Target, a DUF1841 domain-containing protein from Gammaproteobacteria: MDKYDPANPIGSEEWLALDEAKQIELVRDFHAELDLEMPVDALSIHLSIHVIVENQLAMGVELIPETIAKLTRQGLNRHEAIHVIGAILSEDIFDLVKGNIEEFSPTKYRRRLEKITAKRWLKGKY

Starting minibinder, 66 residues: NGLSESEEDAPARLADRNLSPNDRLLDRKARAIAEEALRTPDPERTMMELRAYFLNENIRREVLAQ

Predicted structure:
Amino acid sequence: MDKYDPANPIGSEEWLALDEAKQIELVRDFHAELDLEMPVDALSIHLSIHVIVENQLAMGVELIPETIAKLTRQGLNRHEAIHVIGAILSEDIFDLVKGNIEEFSPTKYRRRLEKITAKRWLKGKY
Amino acid sequence: NGLSESEEDAPARLADRNLSPNDRLLDRKARAIAEEALRTPDPERTMMELRAYFLNENIRREVLAQ
Repeated sequence: MDKYDPANPIGSEEWLALDEAKQIELVRDFHAELDLEMPVDALSIHLSIHVIVENQLAMGVELIPETIAKLTRQGLNRHEAIHVIGAILSEDIFDLVKGNIEEFSPTKYRRRLEKITAKRWLKGKY
Repeated sequence: NGLSESEEDAPARLADRNLSPNDRLLDRKARAIAEEALRTPDPERTMMELRAYFLNENIRREVLAQ
């Protein structure tokens, strides 16, 4: 696999066969081409979250394929939909970093996925 | 940003007592990322910068949807 394109993903089995370091490298290369600036430390974490979401989608994790489909029906492209899920996950991670919670809650994560819409996302309500 | 922080719920804590394999994997990865952030010089700034990037994506979405 030479190039990652979130709009035109490779097959799930092929993606999951890549080791994590390669997945991160491919996602990093894609973001480098977008002419977007992100602070260095935040970029590393963004890439890791992006890969987690792609792996959840490839594995068919509960609510992930449905959420991507919902958001794309509502007008987001696939890359944006991945970022929506990533943003939701990153808020839980931020709570861990701040010490506000001691453990991640998969049930709360799924509840947020159920509630999110493209309209809410575009208004910053996630 | 208070959206994530206000969603504590006793039913969710009870439901989370028996994690599936996928839930356990996600938990391990989320903790690993939190640990990575904690190893940066300023963990809260790092996570705030990540949040700002996601918010900027919303703004860029409006511009790029031409």

The binder's first helix lies against target Ser105 and Thr107. Its second and third helices cover a largely nonpolar surface that includes target Ile45, Ile49, Ile93 and Phe94, and its C-terminal end reaches target Trp121. All structures and outcomes here are computed predictions, with no experiment to confirm them. Each variant is made from the parent sequence, meaning the best design so far, and mutations always refer to the binder.

After D27A/L50A, how well does this binder bind?

Prediction: Probably better than before. In the second helix, Asp27 only grazes target Phe104, whereas Ala27 rests against it. In the third, Leu50 touches target His46, while the smaller Ala50 fits against target Ala42, Ile45 and His46 and makes a backbone hydrogen bond to the histidine. Nearby, binder Tyr53 gains a hydrogen bond to the backbone of target Glu37 and binder Phe54 reaches target Ile49, although binder Arg51 loses its salt bridge to target Glu91. Removing a charge beside an aromatic ring may help, as may letting the helix settle closer, but neither mutation is tested alone. Both enter the parent sequence.

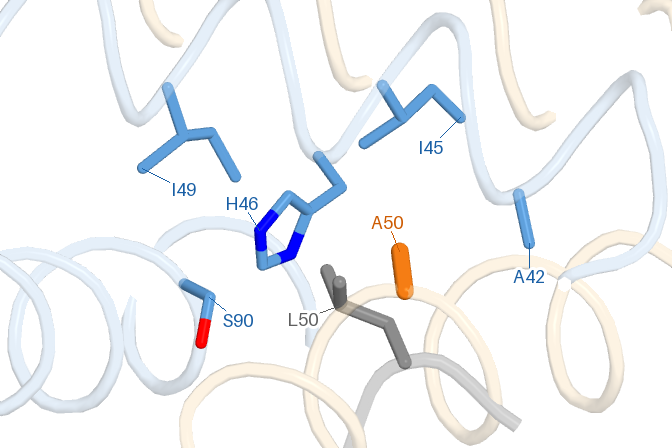
L50A, with the old side chain in gray, the new one in orange, and target Ala42, Ile45, His46, Ile49 and Ser90 in blue. These views use one predicted model apiece and draw its polar contacts as dashes; the text follows the consensus of the predictions, so the two can differ.

What happens to affinity for the target when E8D is introduced?

Prediction: Affinity is expected to hold steady. Glu8, in the first helix, touches target Arg111, and the shorter aspartate has no lasting target contact. Elsewhere, binder Arg51 regains its salt bridge to target Glu91. The contact at position 8 appears dispensable, and the parent sequence is unchanged.

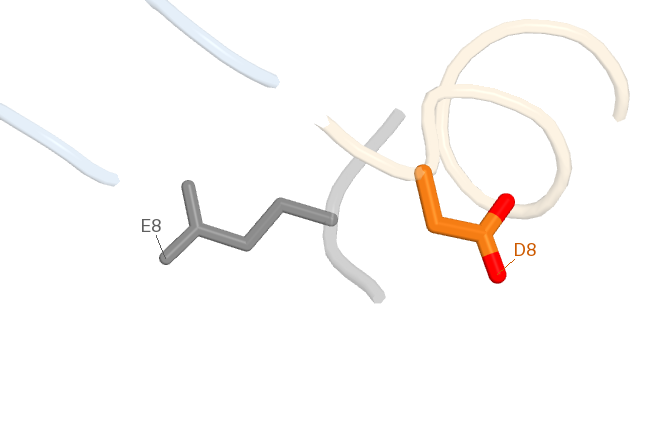
E8D, with the old binder laid onto the new pose and no target residue close enough to draw.

Would P11E be considered an affinity-maturing change?

Prediction: No, modelled affinity stays flat. Pro11, in the first helix, has no steady partner, while Glu11 forms a salt bridge with target Arg111. Binder Arg51 also pairs with target Glu91 again. Ion pairs open to water often gain little over their hydrated state, which may apply here. The mutation is not kept.

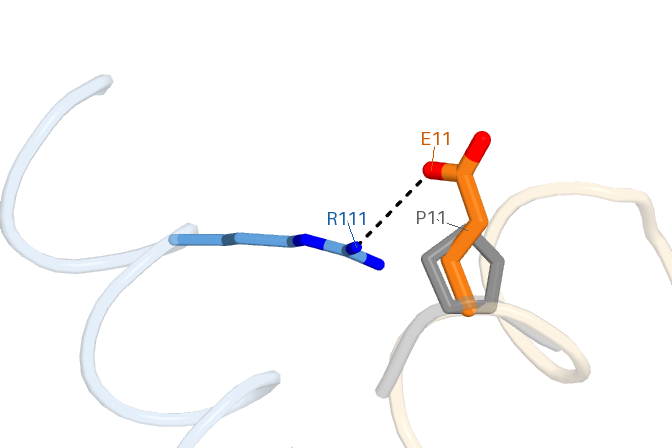
P11E beside target Arg111.

How does the N22P variant compare with the parent sequence in affinity?

Prediction: It should match the parent closely. Asparagine and proline alike only brush target Val61. Position 22 lies near the start of the second helix, where proline is usually easier to accommodate than in the middle. The first helix loses some contacts with target Thr107 and Lys108 at no evident cost. Asn22 stays.

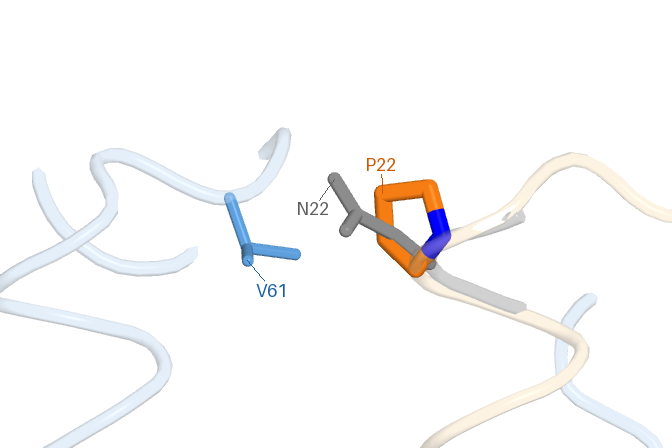
N22P beside target Val61.

Assuming the N56P variant were built, would it beat the parent sequence at binding the target?

Prediction: Most likely, yes. Asn56, in the loop after the third helix, makes only glancing contact with target Trp121 and Leu122. Pro56 sits against the tryptophan. A proline ring is a good partner for an aromatic face, and its restricted backbone may also steady the loop. N56P joins D27A/L50A in the parent sequence.

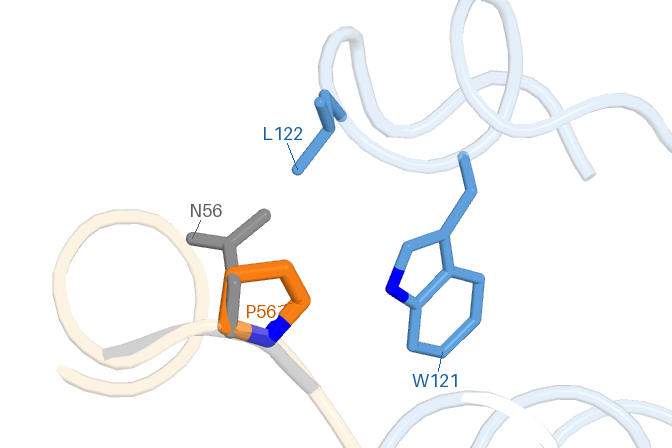
N56P with target Trp121 and Leu122.

Would A34L/E36K tighten or loosen the grip on the target?

Prediction: Neither, likely. Both positions are in the second helix. Leu34 keeps alanine's contact with target Leu96 and adds Val97. Lys36, like glutamate, touches target Ile45 and hydrogen-bonds to Ser44, and it also bonds to target Ser48. Losses elsewhere may offset these gains: binder Arg31 releases the backbone of target Glu102, and binder Glu44 leaves target Phe94. Neither mutation is kept.

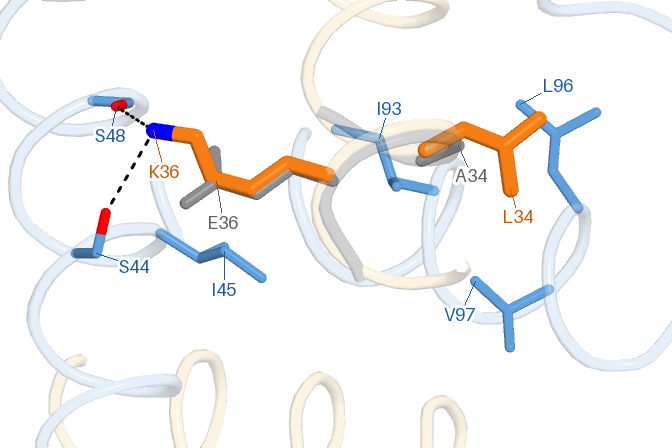
A34L/E36K with target Ser44, Ile45, Ser48, Ile93, Leu96 and Val97.

How well does the binder bind after F54T?

Prediction: Probably about as well as before. Phe54, in the third helix, lies against target His46, Ile49, His83, Gly86 and Ala87. Threonine retains only His83, while binder Arg51 picks up target Ala87. The contacts do not explain why losing so much packing costs so little. The parent keeps Phe54.

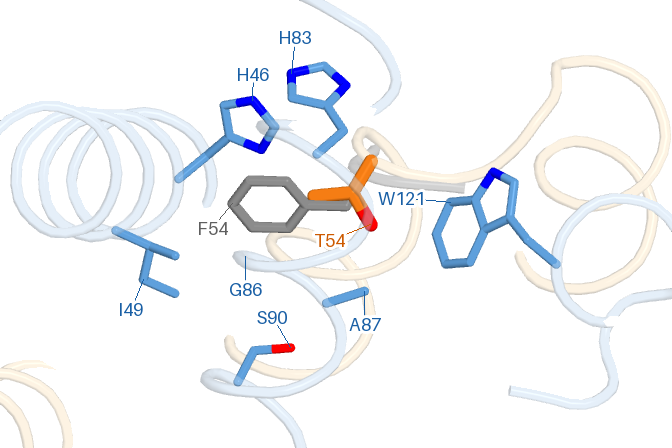
F54T with target His46, Ile49, His83, Gly86, Ala87, Ser90 and Trp121.

What happens to affinity when F54D is introduced instead?

Prediction: Computed affinity falls. Asp54 touches target His83 and Ala87, giving up the ring's contacts with target His46, Ile49 and Gly86. Since threonine also sheds these and is tolerated, size alone is an unlikely cause. More plausibly, a carboxylate pays heavily for losing water in this sheltered spot, with no salt bridge in return. The mutation is dropped.

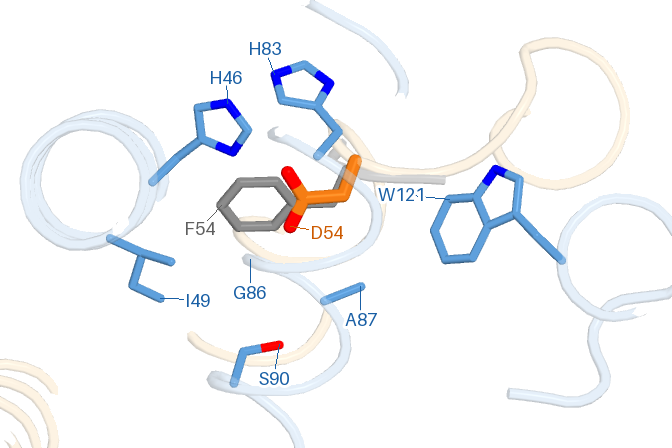
F54D with target His46, Ile49, His83, Gly86, Ala87, Ser90 and Trp121.

Would M47V count as an affinity-maturing mutation?

Prediction: No, predicted affinity is level. From the third helix, Met47 spans target Ile45, Ile93, Phe94 and Val97. The shorter valine still meets Ile93 and Phe94, and that nonpolar contact may be enough. Met47 remains in the parent.

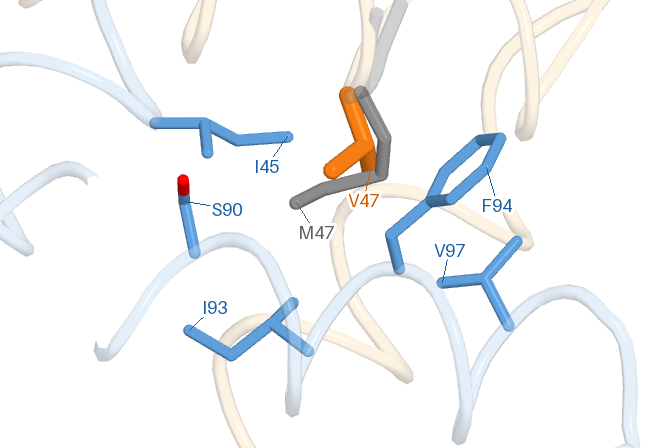
M47V with target Ile45, Ser90, Ile93, Phe94 and Val97.

How does the affinity of the Y53R variant compare with that of the parent sequence?

Prediction: The two are expected to be closely matched. Tyr53, in the third helix, leans on target Leu36 and Met38 and hydrogen-bonds to the backbone of target Glu37. Arginine loses Leu36 but preserves the rest, presumably because it too combines a nonpolar stretch with a hydrogen-bond donor. It is not carried forward.

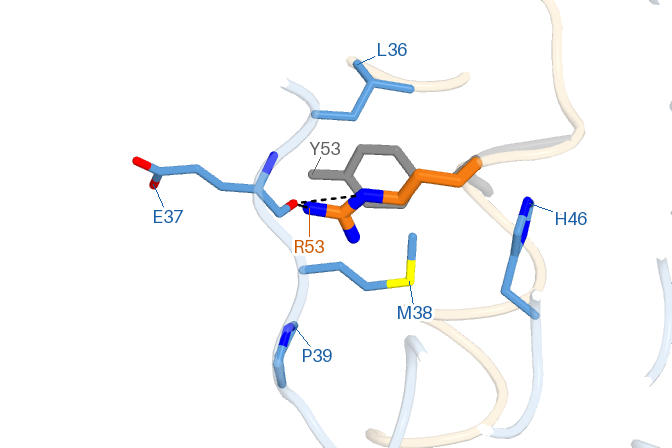
Y53R with target Leu36, Glu37, Met38, Pro39 and His46.

If the A34Y variant were built, would it outbind the parent sequence?

Prediction: Probably not; they would be even. Like leucine earlier, tyrosine extends this position's reach from target Leu96 to Val97, and again binder Glu44 loses touch with target Phe94. There seems to be room for bulk here but no net reward for it. Ala34 stays.

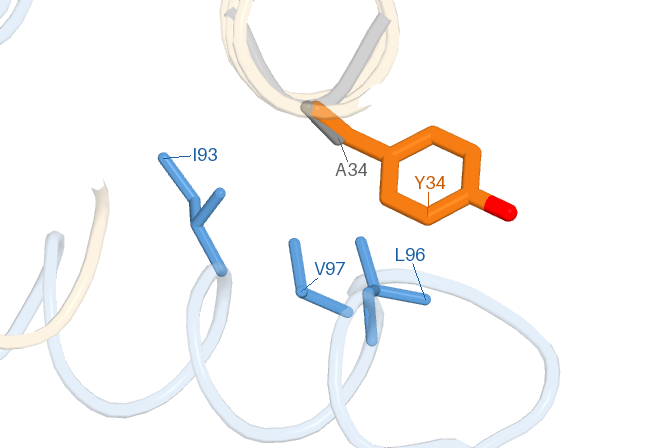
A34Y with target Ile93, Leu96 and Val97.

Would I33M/A50T make the grip tighter or looser?

Prediction: Probably neither. In the second helix, Met33 keeps isoleucine's contacts with target Ile45, Ser48, Ile49 and Ile93 and adds Ile52. Thr50 occupies alanine's niche and hydrogen-bonds to the backbone of target Ala42, in place of the bond to target His46. Both look like conservative replacements, though opposing effects could be cancelling. The parent is unchanged.

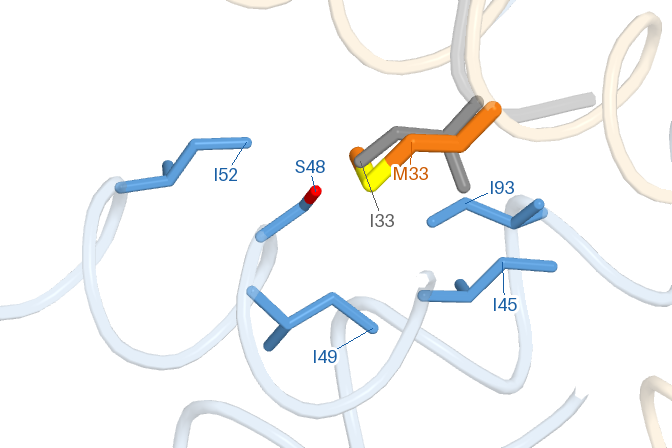
I33M with target Ile45, Ser48, Ile49, Ile52 and Ile93.

After D16W/P56F, how well does the binder hold the target?

Prediction: Probably less well than before. Asp16, in the first helix, hydrogen-bonds to target Ser105 and Thr107, including the threonine's backbone. Tryptophan cannot accept those bonds and finds no stable contact, and binder Asp9 and Ala12 also lose their hold on this stretch of the target. In the loop, Phe56 fails to keep proline's contact with target Trp121. Either loss could account for the outcome, and this variant cannot separate them. Both mutations are discarded.

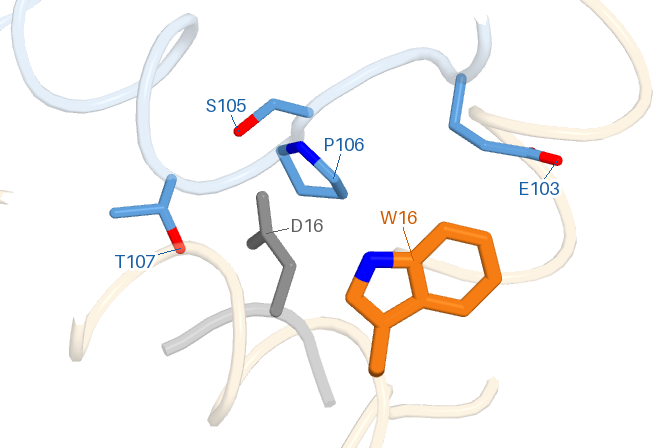
D16W with target Glu103, Ser105, Pro106 and Thr107.

What does introducing R45E do to affinity?

Prediction: Modelled affinity holds steady. Neither arginine nor glutamate at this third-helix position engages the target in a lasting way, which probably explains why even a charge reversal passes unnoticed. The parent retains Arg45.

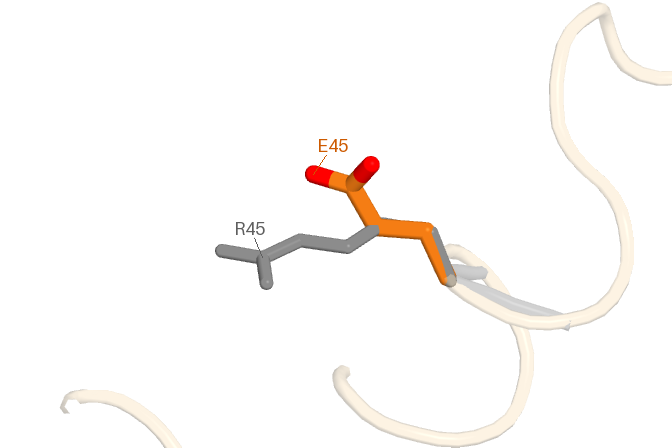
R45E, with no target residue near enough to be shown.

Would E8F/E49L mature the binder's affinity?

Prediction: No, affinity is expected to stay flat. Glu8 only skims target Arg111 in the current parent, and Phe8 has no steady partner. In the third helix, Leu49 touches target Pro39 just as glutamate does. Added hydrophobicity seems to bring little when it meets no new target surface. Neither mutation is adopted.

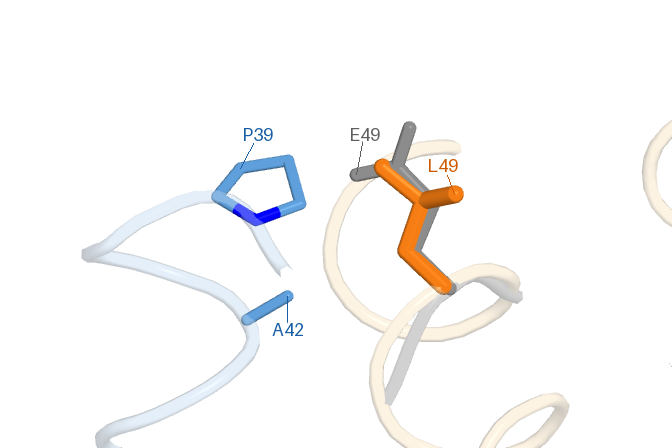
E49L with target Pro39 and Ala42.

Where does the A30G variant stand against the parent sequence in affinity?

Prediction: It should be a close match. Ala30, in the second helix, nestles against target Ile93 and Phe104, whereas glycine only grazes target Ile93 and Leu96. Glycine also tends to destabilize helices, so the contacts offer no clear reason for this tolerance. Ala30 is retained.

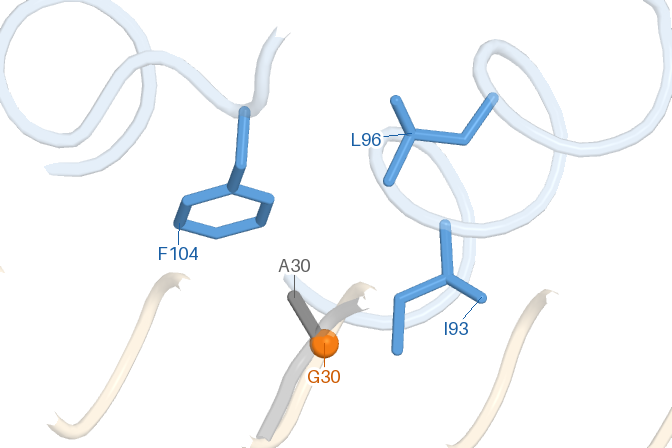
A30G with target Ile93, Leu96 and Phe104.

Supposing the R39S variant were made, would it bind better than the parent sequence?

Prediction: Probably not; the two would be level. Position 39 ends the second helix and makes no consistent target contact as either residue. Binder Ile33 loses its contact with target Ile49, apparently without consequence. The mutation is left out.

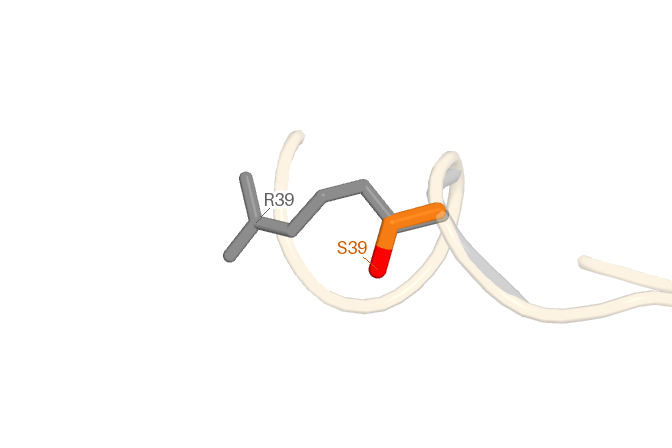
R39S, with no target residue close enough to appear.

Would A12Y/A27L tighten or loosen the binder's hold?

Prediction: Most likely neither. In the first helix, Tyr12 keeps alanine's contacts with target Thr107 and Lys108 and adds Arg111. Leu27 spreads from target Phe104 to Glu103 and Pro106. Binder Arg31 trades its hydrogen bond to the backbone of target Glu102 for a salt bridge with target Glu103. The added contacts may be too exposed to matter, and the parent stands.

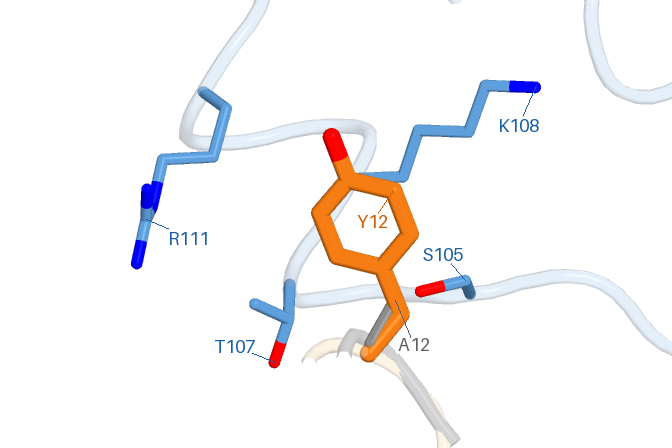
A12Y with target Ser105, Thr107, Lys108 and Arg111.

The best design overall carries D27A/L50A/N56P and is predicted to bind far better than the start: NGLSESEEDAPARLADRNLSPNDRLLARKARAIAEEALRTPDPERTMMEARAYFLPENIRREVLAQ

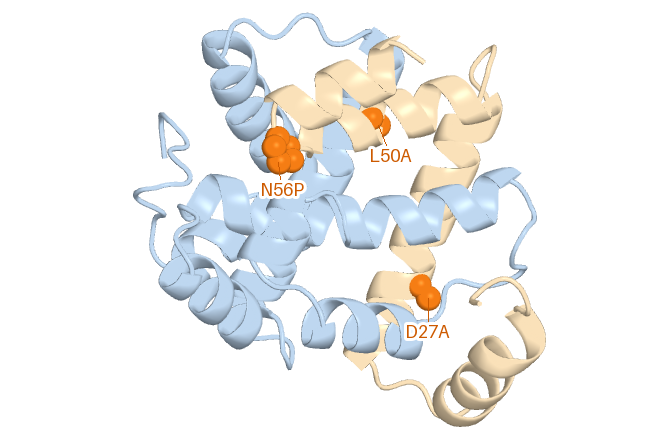
The whole final complex, with the target in pale blue, the binder in pale orange and the D27A/L50A/N56P side chains as orange spheres.

The predictions favor a binder that covers the target's nonpolar surface with its second and third helices, through Leu26, Ala30, Ile33, Met47, Ala50 and Phe54, and holds on at both flanks. On one flank, they favor proline at binder position 56 against target Trp121. On the other, binder Asp16 hydrogen-bonds to target Ser105 and Thr107 and looks worth keeping, though it is never varied alone. Salt bridges from binder Asp23 to target Arg110 and binder Lys29 to target Glu20 are also present, but untested.

As a pair, an uncharged residue at binder position 27, facing target Phe104, and a small one at 50, facing target Ala42, Ile45 and His46, are preferred. Alanine suffices at both. Binder positions 30, 33, 47, 53 and 54 allow some variation, while extra bulk at 12 or 34 and an added salt bridge at 11 bring no predicted gain. What the predictions argue against is aspartate at 54, the combination of Asp27 and Leu50, and replacing Asp16 and Pro56 together with large aromatic residues.